Variants of a nanobody against a Bacillota shikimate kinase

The starting design was a nanobody (VHH) modelled against the C-terminal helix and a neighbouring strand of shikimate kinase from Bacillota. Every structure here was predicted, and every binding outcome was inferred from those structures without measurement.

Target sequence: MNKNIVLIGMPGCGKSTLSKIMAKRLNKPVIDMDDYIESHEEKTIKEMFDISEAFFRDVESKYSILLGELNSHIIATGGGIVKRKENITNLKKNSVIVFINRPVDDIVGDIDVRTRPLLSKGVEAVYSLYNERIHLYKGYCDIEINNVGEIQKVADLIIEKVQLYKVENNQ

Starting nanobody: EVQLVESGGGLVQPGRSLTLSCAASGSTISLKLMGWYRQAPGKQRELVAAIARGRKLYADSVKGRFTISRDNAKNSIYLQMNSLRPEDTALYYCAREFLKDLSYDYWGQGTQVTVSS

Predicted structure:
């Protein structure tokens, strides 16, 4: 079975980096869904949000159908992919869904290093987004991975857990 | 609560065989995802073999030499280790794994396998 591996999780949880490491190790193509959408729509996500959030979410759902039909890809998704159950349903047609759970404090810590005077509003926004979405990530995933420690070892663990998932699910 | 108890480790010469056993109590393991892991000194724990229902998975380093099996009547899994090499020296753990909600994973205490002349 040649299922895709789809990574979900908070912005800043390491999906993009991990997807590239995994793609190299598994010799599989990689797609960053936000980059894919921007390239094919010839618009930035910001430009789509400027029209409306609903506009972007409709576009995102269209691409969830398209990408859900692929095989053997590593797909990194946007943090908001879980806001619509249909996106997950579409992706699950031929994918194993992996939740990359990076501790919120680590995500916040990266913000603090970069821009100190503006961080309190950004920090509160990260915790608020986390509280809003954590139950969706946990509920929708097939596999949950804690992104702590060395990134290369986290990638190895994801690959291992996907192999275990295939054993458990007759794939 | 599931409890897992490994046994069958020991000191053996290269090229010899051992069979490890993992007895489960507190819950049946039939059809469940179970695995054998090993950890050599100074190294990270690594997956050796896994079984769920009738499907098996082996690490590349042990394919063709190790066989995982399950006996539902004894609520146990086994690891048959043939053609043992010094690099197989490690503490071997049995595990019951849940891929979601990692707080439910259960691990045994481990059984030592030492392969040396």
């Amino acid at each position: 079975m040649n299922k895709n591996i789809v990574l979900i999780g908070m912005p800043g949880c390491g999906k993009s980096t991990l997807s590239k490491i995994m793609a190299k190790r598994l010799n599989k193509p990689v797609i960053d869904m936000d980059d894919y959408i921007e390239s094919h729509e010839e618009k930035t996500i910001k430009e789509m949000f400027d029209i409306s959030e609903a506009f972007f979410r409709d576009v995102e759902s269209k691409y969830s159908i398209l990408l859900g039909e692929l095989n053997s890809h590593i797909i990194a998704t946007g943090g908001g992919i879980v806001k619509r159950k249909e996106n997950i349903t579409n992706l699950k047609k031929n994918s194993v869904i992996v939740f990359i759970n990076r501790p919120v404090d680590d995500i916040v810590g990266d913000i603090d290093v970069r821009t100190r005077p503006l961080l309190s509003k950004g920090v509160e926004a990260v915790y608020s987004l986390y509280n809003e979405r954590i139950h969706l990530y946990k509920g929708y995933c097939d596999i949950e991975i804690n992104n702590v420690g060395e990134i290369q070892k986290v990638a190895d663990l994801i690959i291992e857990k996907v192999q275990l998932y295939k054993v458990e699910n007759n794939q | 609560e599931v409890q897992l108890v490994e046994s069958g480790g020991g000191l053996v010469q290269p090229g010899r065989s051992l069979t490890l056993s993992c007895a489960a109590s507190g819950s049946t393991i039939s059809l469940k995802l179970m695995g054998w892991y090993r950890q050599a000194p100074g190294k990270q724990r690594e997956l050796v073999a896994a079984i769920a229902r009738g499907r098996k998975l082996y690490a590349d380093s042990v394919k063709g030499r190790f066989t995982i099996s399950r006996d539902n009547a004894k609520n146990s899994i086994y690891l048959q280790m043939n053609s043992l090499r010094p690099e197989d020296t490690a503490l071997y753990y049995c595990a019951r794994e849940f891929l979601k909600d990692l707080s439910y994973d259960y691990w045994g205490q481990g059984t030592q396998v030492t392969v040396s002349s």

Numbering is sequential along each chain and follows no antibody scheme. The binder's Leu33, Leu47, Ala52, Arg55 and Leu57 lay along the target from Glu160 to Asn170. In CDR3, Glu97 formed a salt bridge with target Lys161, Leu99 sat between helix and strand, and Lys100 reached the target backbone around Cys141. Each mutant was made from and compared with the template, meaning the best design up to that point.

Relative to the starting template, Ala52 to Tyr was predicted to bind far worse. The CDR2 alanine had rested against target Val167 and Glu168, and the mutant could not be placed reliably on the target. There was probably no room for a ring so close to the helix.

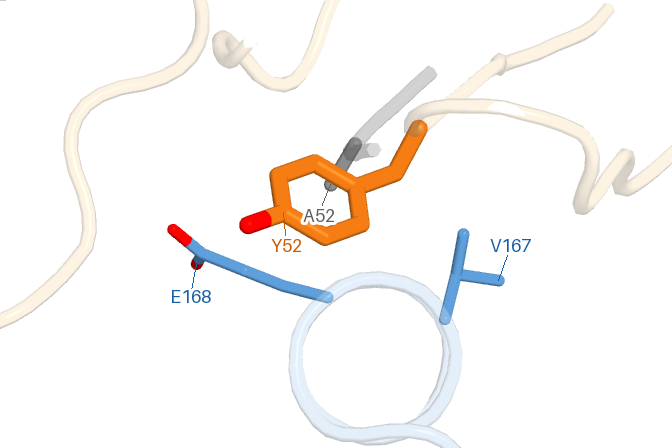
Ala52 to Tyr, with the old side chain in gray, the new one in orange, and target Val167 and Glu168 in blue. Only one of the repeated predictions is pictured each time, with dashes for its possible hydrogen bonds; the text counts only contacts that most of the models share.

With Leu33 changed to Gln, the binder was expected to be a far looser partner. This CDR1 leucine had touched target Leu164 and Glu168. The glutamine gave no dependable model of the complex, suggesting that a polar amide was a poor cover for Leu164.

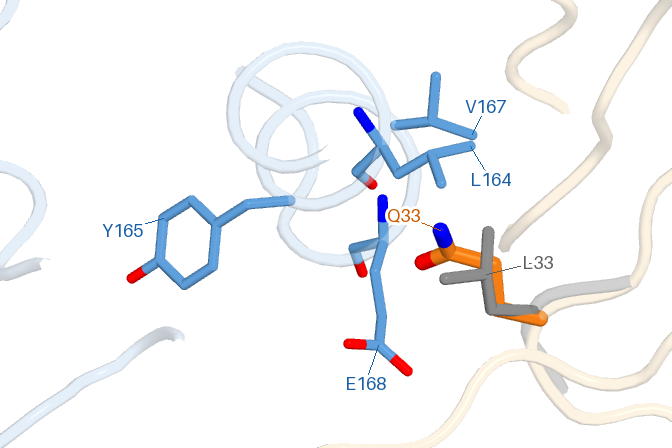
Leu33 to Gln, overlaid on the template's pose, with target Leu164, Tyr165, Val167 and Glu168.

The Lys100 to Pro mutant performed far worse than the template in the predictions. The lysine had hydrogen-bonded to the backbone of target Lys138, Gly139 and Cys141, whereas the mutant's placement was uncertain. Proline cannot donate such bonds, and its ring may also have distorted CDR3.

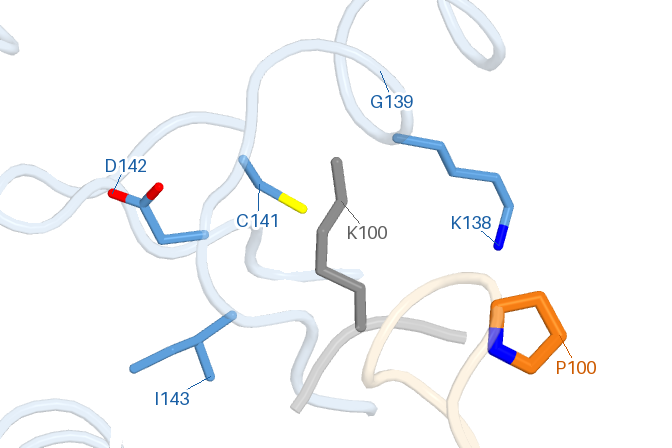
Lys100 to Pro, overlaid on the template's pose, with target Lys138, Gly139, Cys141 and Asp142.

Together, Arg55 to Tyr and Leu99 to Phe left the modelled binding far weaker. Arg55 had hydrogen-bonded to target Asn170, and Leu99 had nestled among target Ile143, Lys161, Leu164 and Tyr165. No convincing complex emerged. The phenylalanine may have crowded that pocket, but either substitution could have been responsible.

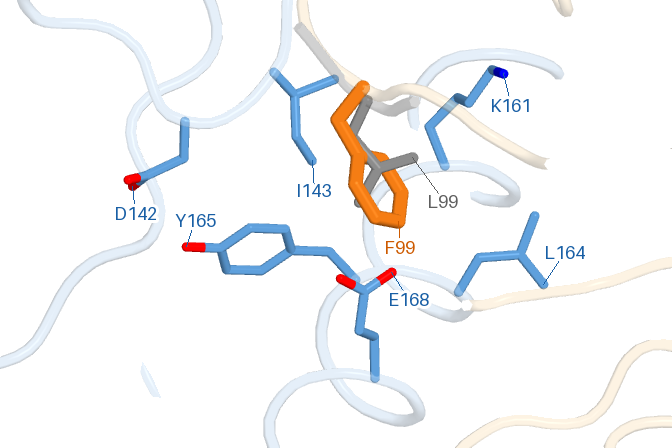
Leu99 to Phe among target Ile143, Lys161, Leu164 and Tyr165.

For Leu57 to Met, predicted binding stayed about the same. The methionine kept the CDR2 contact with target Val167 and gave up Gln163, while binder Tyr37 gained a hydrogen bond to target Glu160. Another flexible hydrophobic side chain seemed acceptable here, but the template kept its leucine.

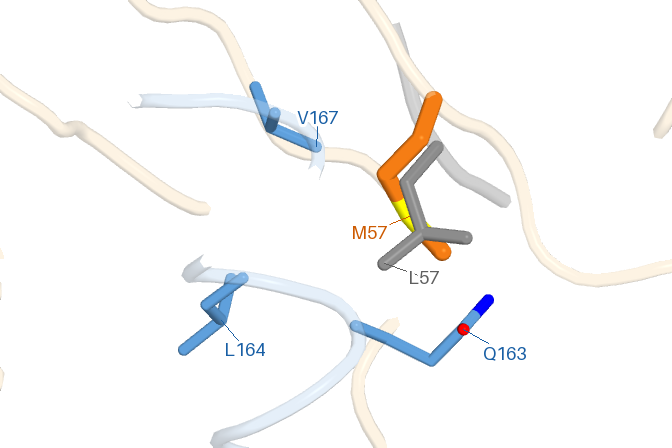
Leu57 to Met beside target Gln163, Leu164 and Val167.

Compared with the template, Ile51 to Trp was computed to bind far worse. The isoleucine had only grazed target Val167, yet the mutant had no reliable binding position. Lost contact hardly explained this, and the bulky indole may instead have disturbed the packing beneath CDR2.

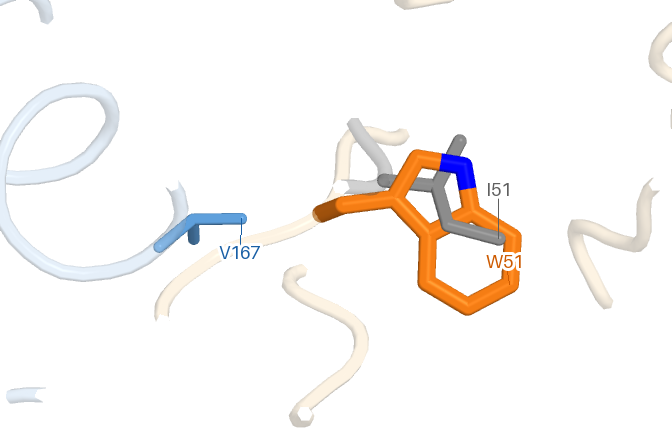
Ile51 to Trp, overlaid on the template's pose, with target Val167.

Introducing Lys56 to Thr and Glu97 to Leu made the binder a far tighter predicted partner, and this mutant became the template. Position 56 brushed target Val167 both before and after. Position 97 traded its salt bridge with target Lys161 for hydrophobic contact with Leu164, and binder Asp105 took over the pairing with Lys161. Binder Tyr37 also bonded to target Glu160 and binder Leu102 met target Glu144, although Leu33 lost contact with target Glu168. Covering the helix while keeping Lys161 paired was a plausible benefit, but neither substitution was tested alone.

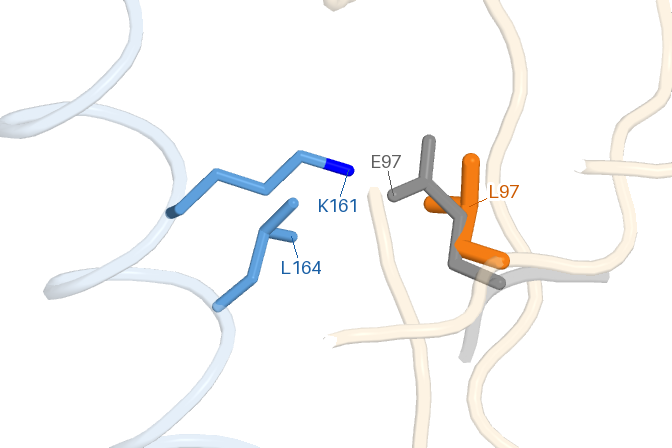
Glu97 to Leu beside target Lys161 and Leu164.

In the models, Ala52 to Asp performed worse than the new template. The aspartate still lay against target Val167 and Glu168, but brought a negative charge close to that glutamate. Taken with the tyrosine result, this suggested a site suited to something small and uncharged.

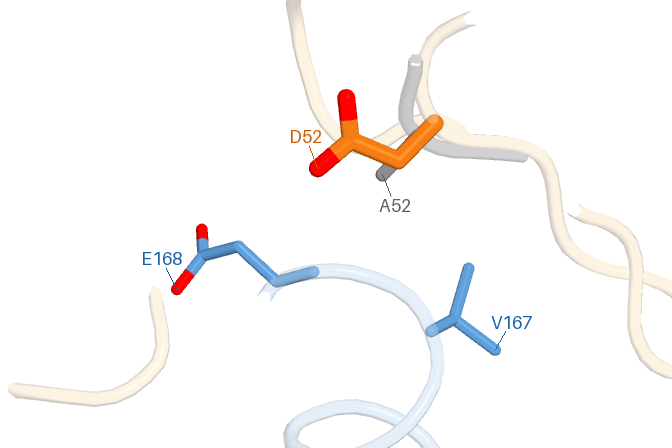
Ala52 to Asp beside target Val167 and Glu168.

Lys100 to Thr was predicted to leave binding about as tight, and was not kept. In this template the lysine lay against target Cys141 and Asp142, whereas the threonine only skimmed Asp142 and Glu144. A new backbone hydrogen bond from binder Asp101 to target Glu144 may have compensated.

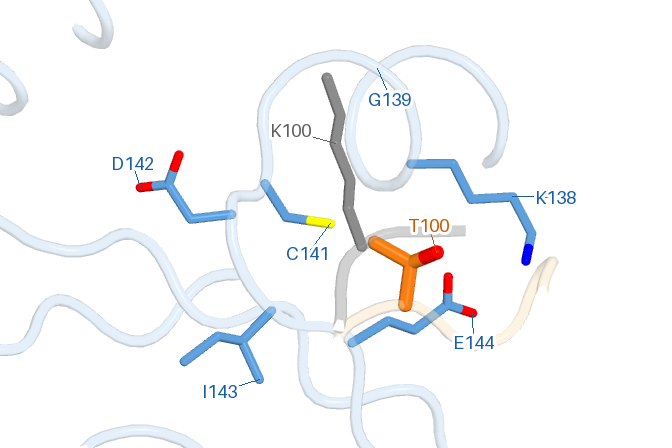
Lys100 to Thr with target Lys138, Gly139 and Cys141 through Glu144.

For Ile51 to Leu, computed binding was essentially unchanged, and the isoleucine stayed. Both side chains made only glancing contact with target Val167, and losses elsewhere, including the bond from binder Tyr37 to target Glu160, carried no evident cost. Leucine presumably fitted where tryptophan had been too large.

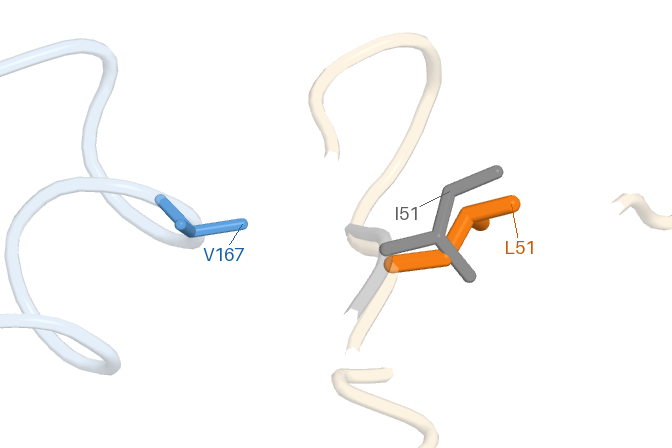
Ile51 to Leu near target Val167.

Relative to the template, Phe98 to Asn was predicted to bind better, and it was carried forward. The phenylalanine had scarcely reached target Lys161, and the asparagine made no lasting contact. Binder Leu57 gained target Leu164, while binder Tyr37, Leu97 and Lys100 lost contacts with Glu160, Leu164 and Asp142, respectively. These shifts did not explain the gain, which may have come from the shape of CDR3.

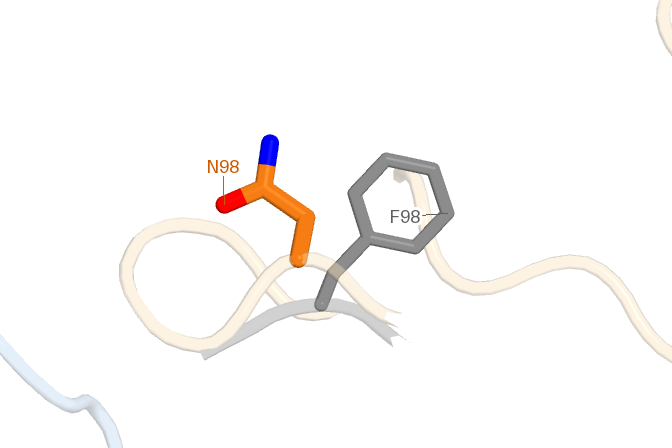
Phe98 to Asn, with no target residue close enough to be drawn.

With Leu102 changed to Pro, the target was expected to find the binder a tighter partner, and this became the template. Proline lay against target Glu144 as leucine had, and the hydrogen bond from binder Tyr37 to target Glu160 returned. Because proline restricts the backbone, it may have steadied CDR3 in its bound shape.

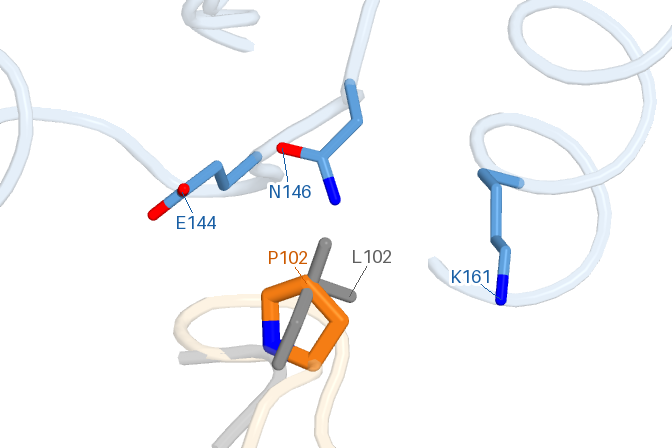
Leu102 to Pro with target Glu144, Asn146 and Lys161.

Against the target, Leu99 to Val performed far worse than the template in the predictions. The leucine had touched target Lys161, Leu164 and Tyr165 while its backbone hydrogen-bonded to that of Glu144. Valine touched Ile143, Leu164 and Tyr165, but lost both Lys161 and the backbone bond. A shorter side chain, branched next to the backbone, apparently could not fill the pocket and pair with the strand at once.

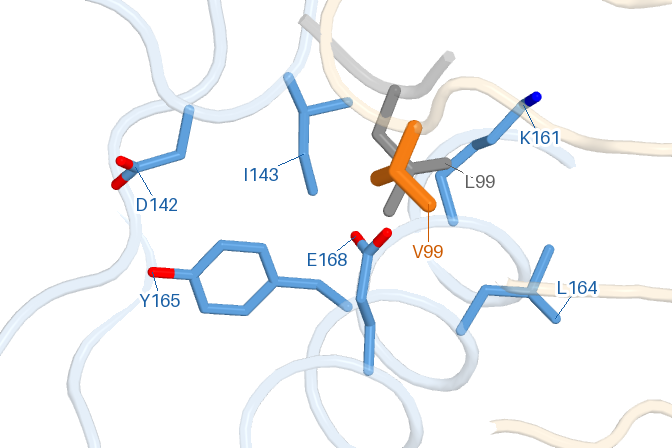
Leu99 to Val among target Ile143, Lys161, Leu164 and Tyr165.

Lys100 to Trp left the binder holding the target less tightly in the models. The lysine's hydrogen bonds to the backbone of target Lys138, Gly139 and Cys141 gave way to faint contacts along Cys141 to Glu144. Unlike threonine, tryptophan brought no compensating bond, which may explain their different outcomes.

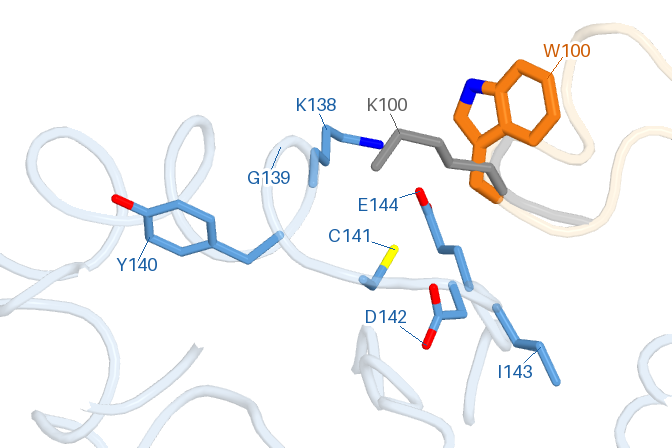
Lys100 to Trp beside target Lys138 through Glu144.

For Ile51 to Arg combined with Leu99 to Ile, predicted binding deteriorated sharply. Position 51 still only grazed target Val167. Like valine, Ile99 lost target Lys161 and the backbone bond to Glu144. Binder Lys100 took up that bond but released target Lys138 and the Cys141 backbone. The resemblance pointed to branching at position 99, although a charge at position 51 could also have done harm.

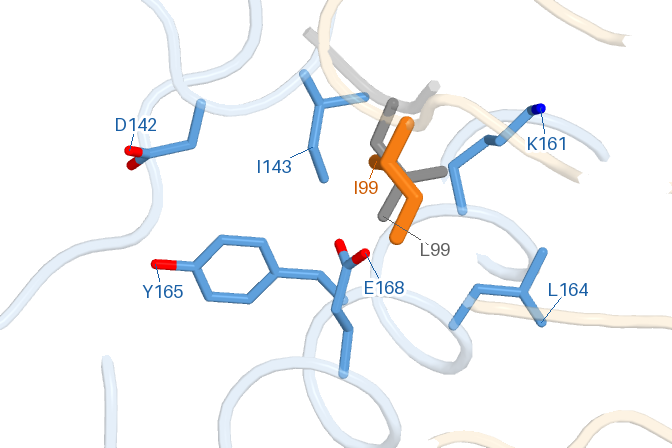
Leu99 to Ile among target Ile143, Lys161, Leu164 and Tyr165.

Next to the template, the mutant carrying Lys32 to Tyr and Tyr104 to Arg was predicted to bind about the same. Neither position held a steady contact with the target before or after, and binder Tyr37 lost its bond to target Glu160 without apparent penalty. The pair was not kept.

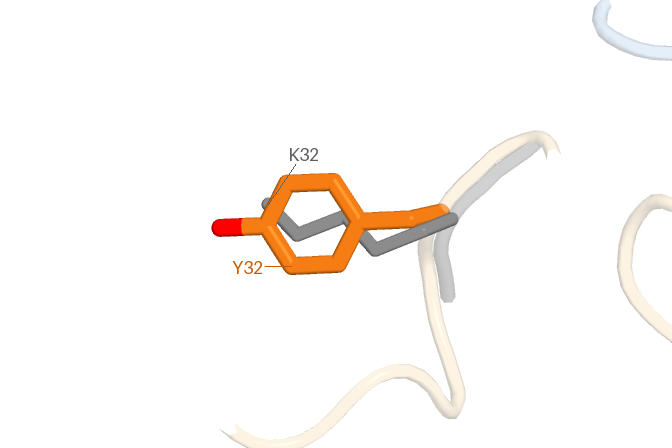
Lys32 to Tyr, with no target residue near enough to show.

Changing Thr56 to Ile gave an essentially unchanged partner in the predictions, so the threonine remained. Either residue only brushed target Val167, and binder Leu57 slipped off target Leu164. Extra hydrophobic surface probably had little to meet at position 56.

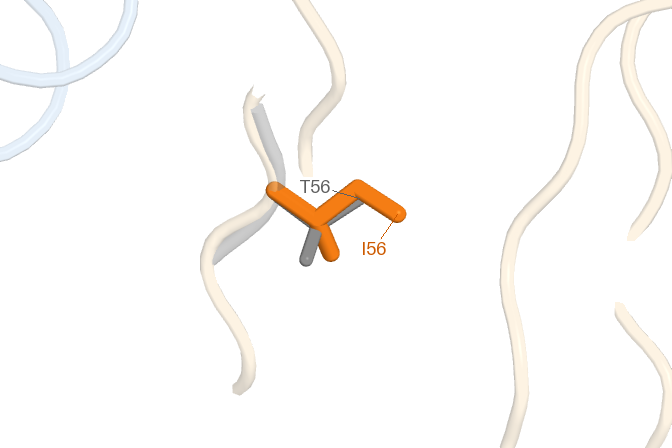
Thr56 to Ile, with no target residue within drawing range.

The Arg55 to Glu mutant was computed to perform on par with the template and was not adopted. Glutamate lost the arginine's hydrogen bonds to the backbone of target Val167 and Glu168, but still rested on Val167 and Asn170. Those bonds, at the end of the helix, seemed to contribute little.

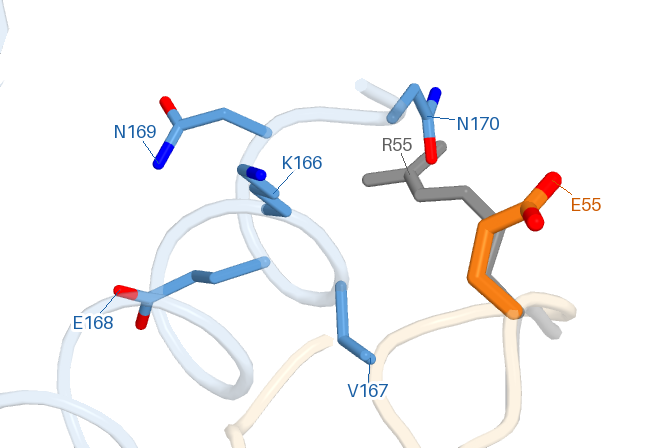
Arg55 to Glu beside target Lys166 through Asn170.

The best design overall carried Lys56 to Thr, Glu97 to Leu, Phe98 to Asn and Leu102 to Pro. It was predicted to bind far better than the start, with a confidently modelled interface.

Final nanobody: EVQLVESGGGLVQPGRSLTLSCAASGSTISLKLMGWYRQAPGKQRELVAAIARGRTLYADSVKGRFTISRDNAKNSIYLQMNSLRPEDTALYYCARLNLKDPSYDYWGQGTQVTVSS

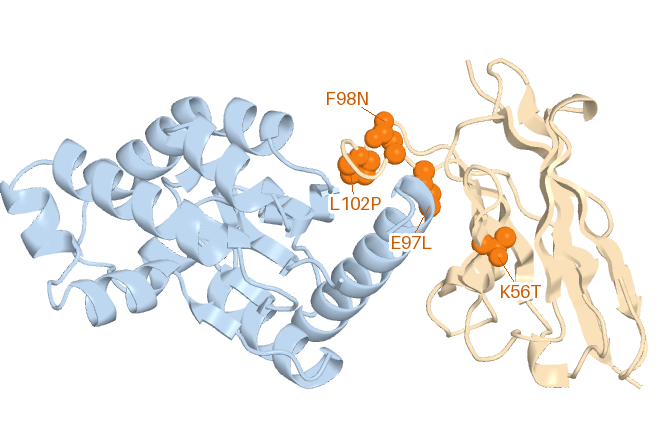
The whole final complex, with the target in pale blue, the binder in pale orange and the side chains that differ from the start as orange spheres.

The predictions favored a hydrophobic binder face over target Leu164 and Val167, built from Leu33, Leu47, a small neutral residue at 52, and leucine or methionine at 57. In CDR3 they favored leucine at 99 with its backbone paired to target Glu144, lysine at 100 (threonine was tolerated), asparagine at 98 and proline at 102. Leu97 and Thr56 were favored as a pair, while binder positions 32, 55 and 104 accepted the changes tried. The models argued against bulk at 51 or 52, a negative charge beside target Glu168, a polar residue at 33, beta-branched side chains at 99, and proline or tryptophan at 100.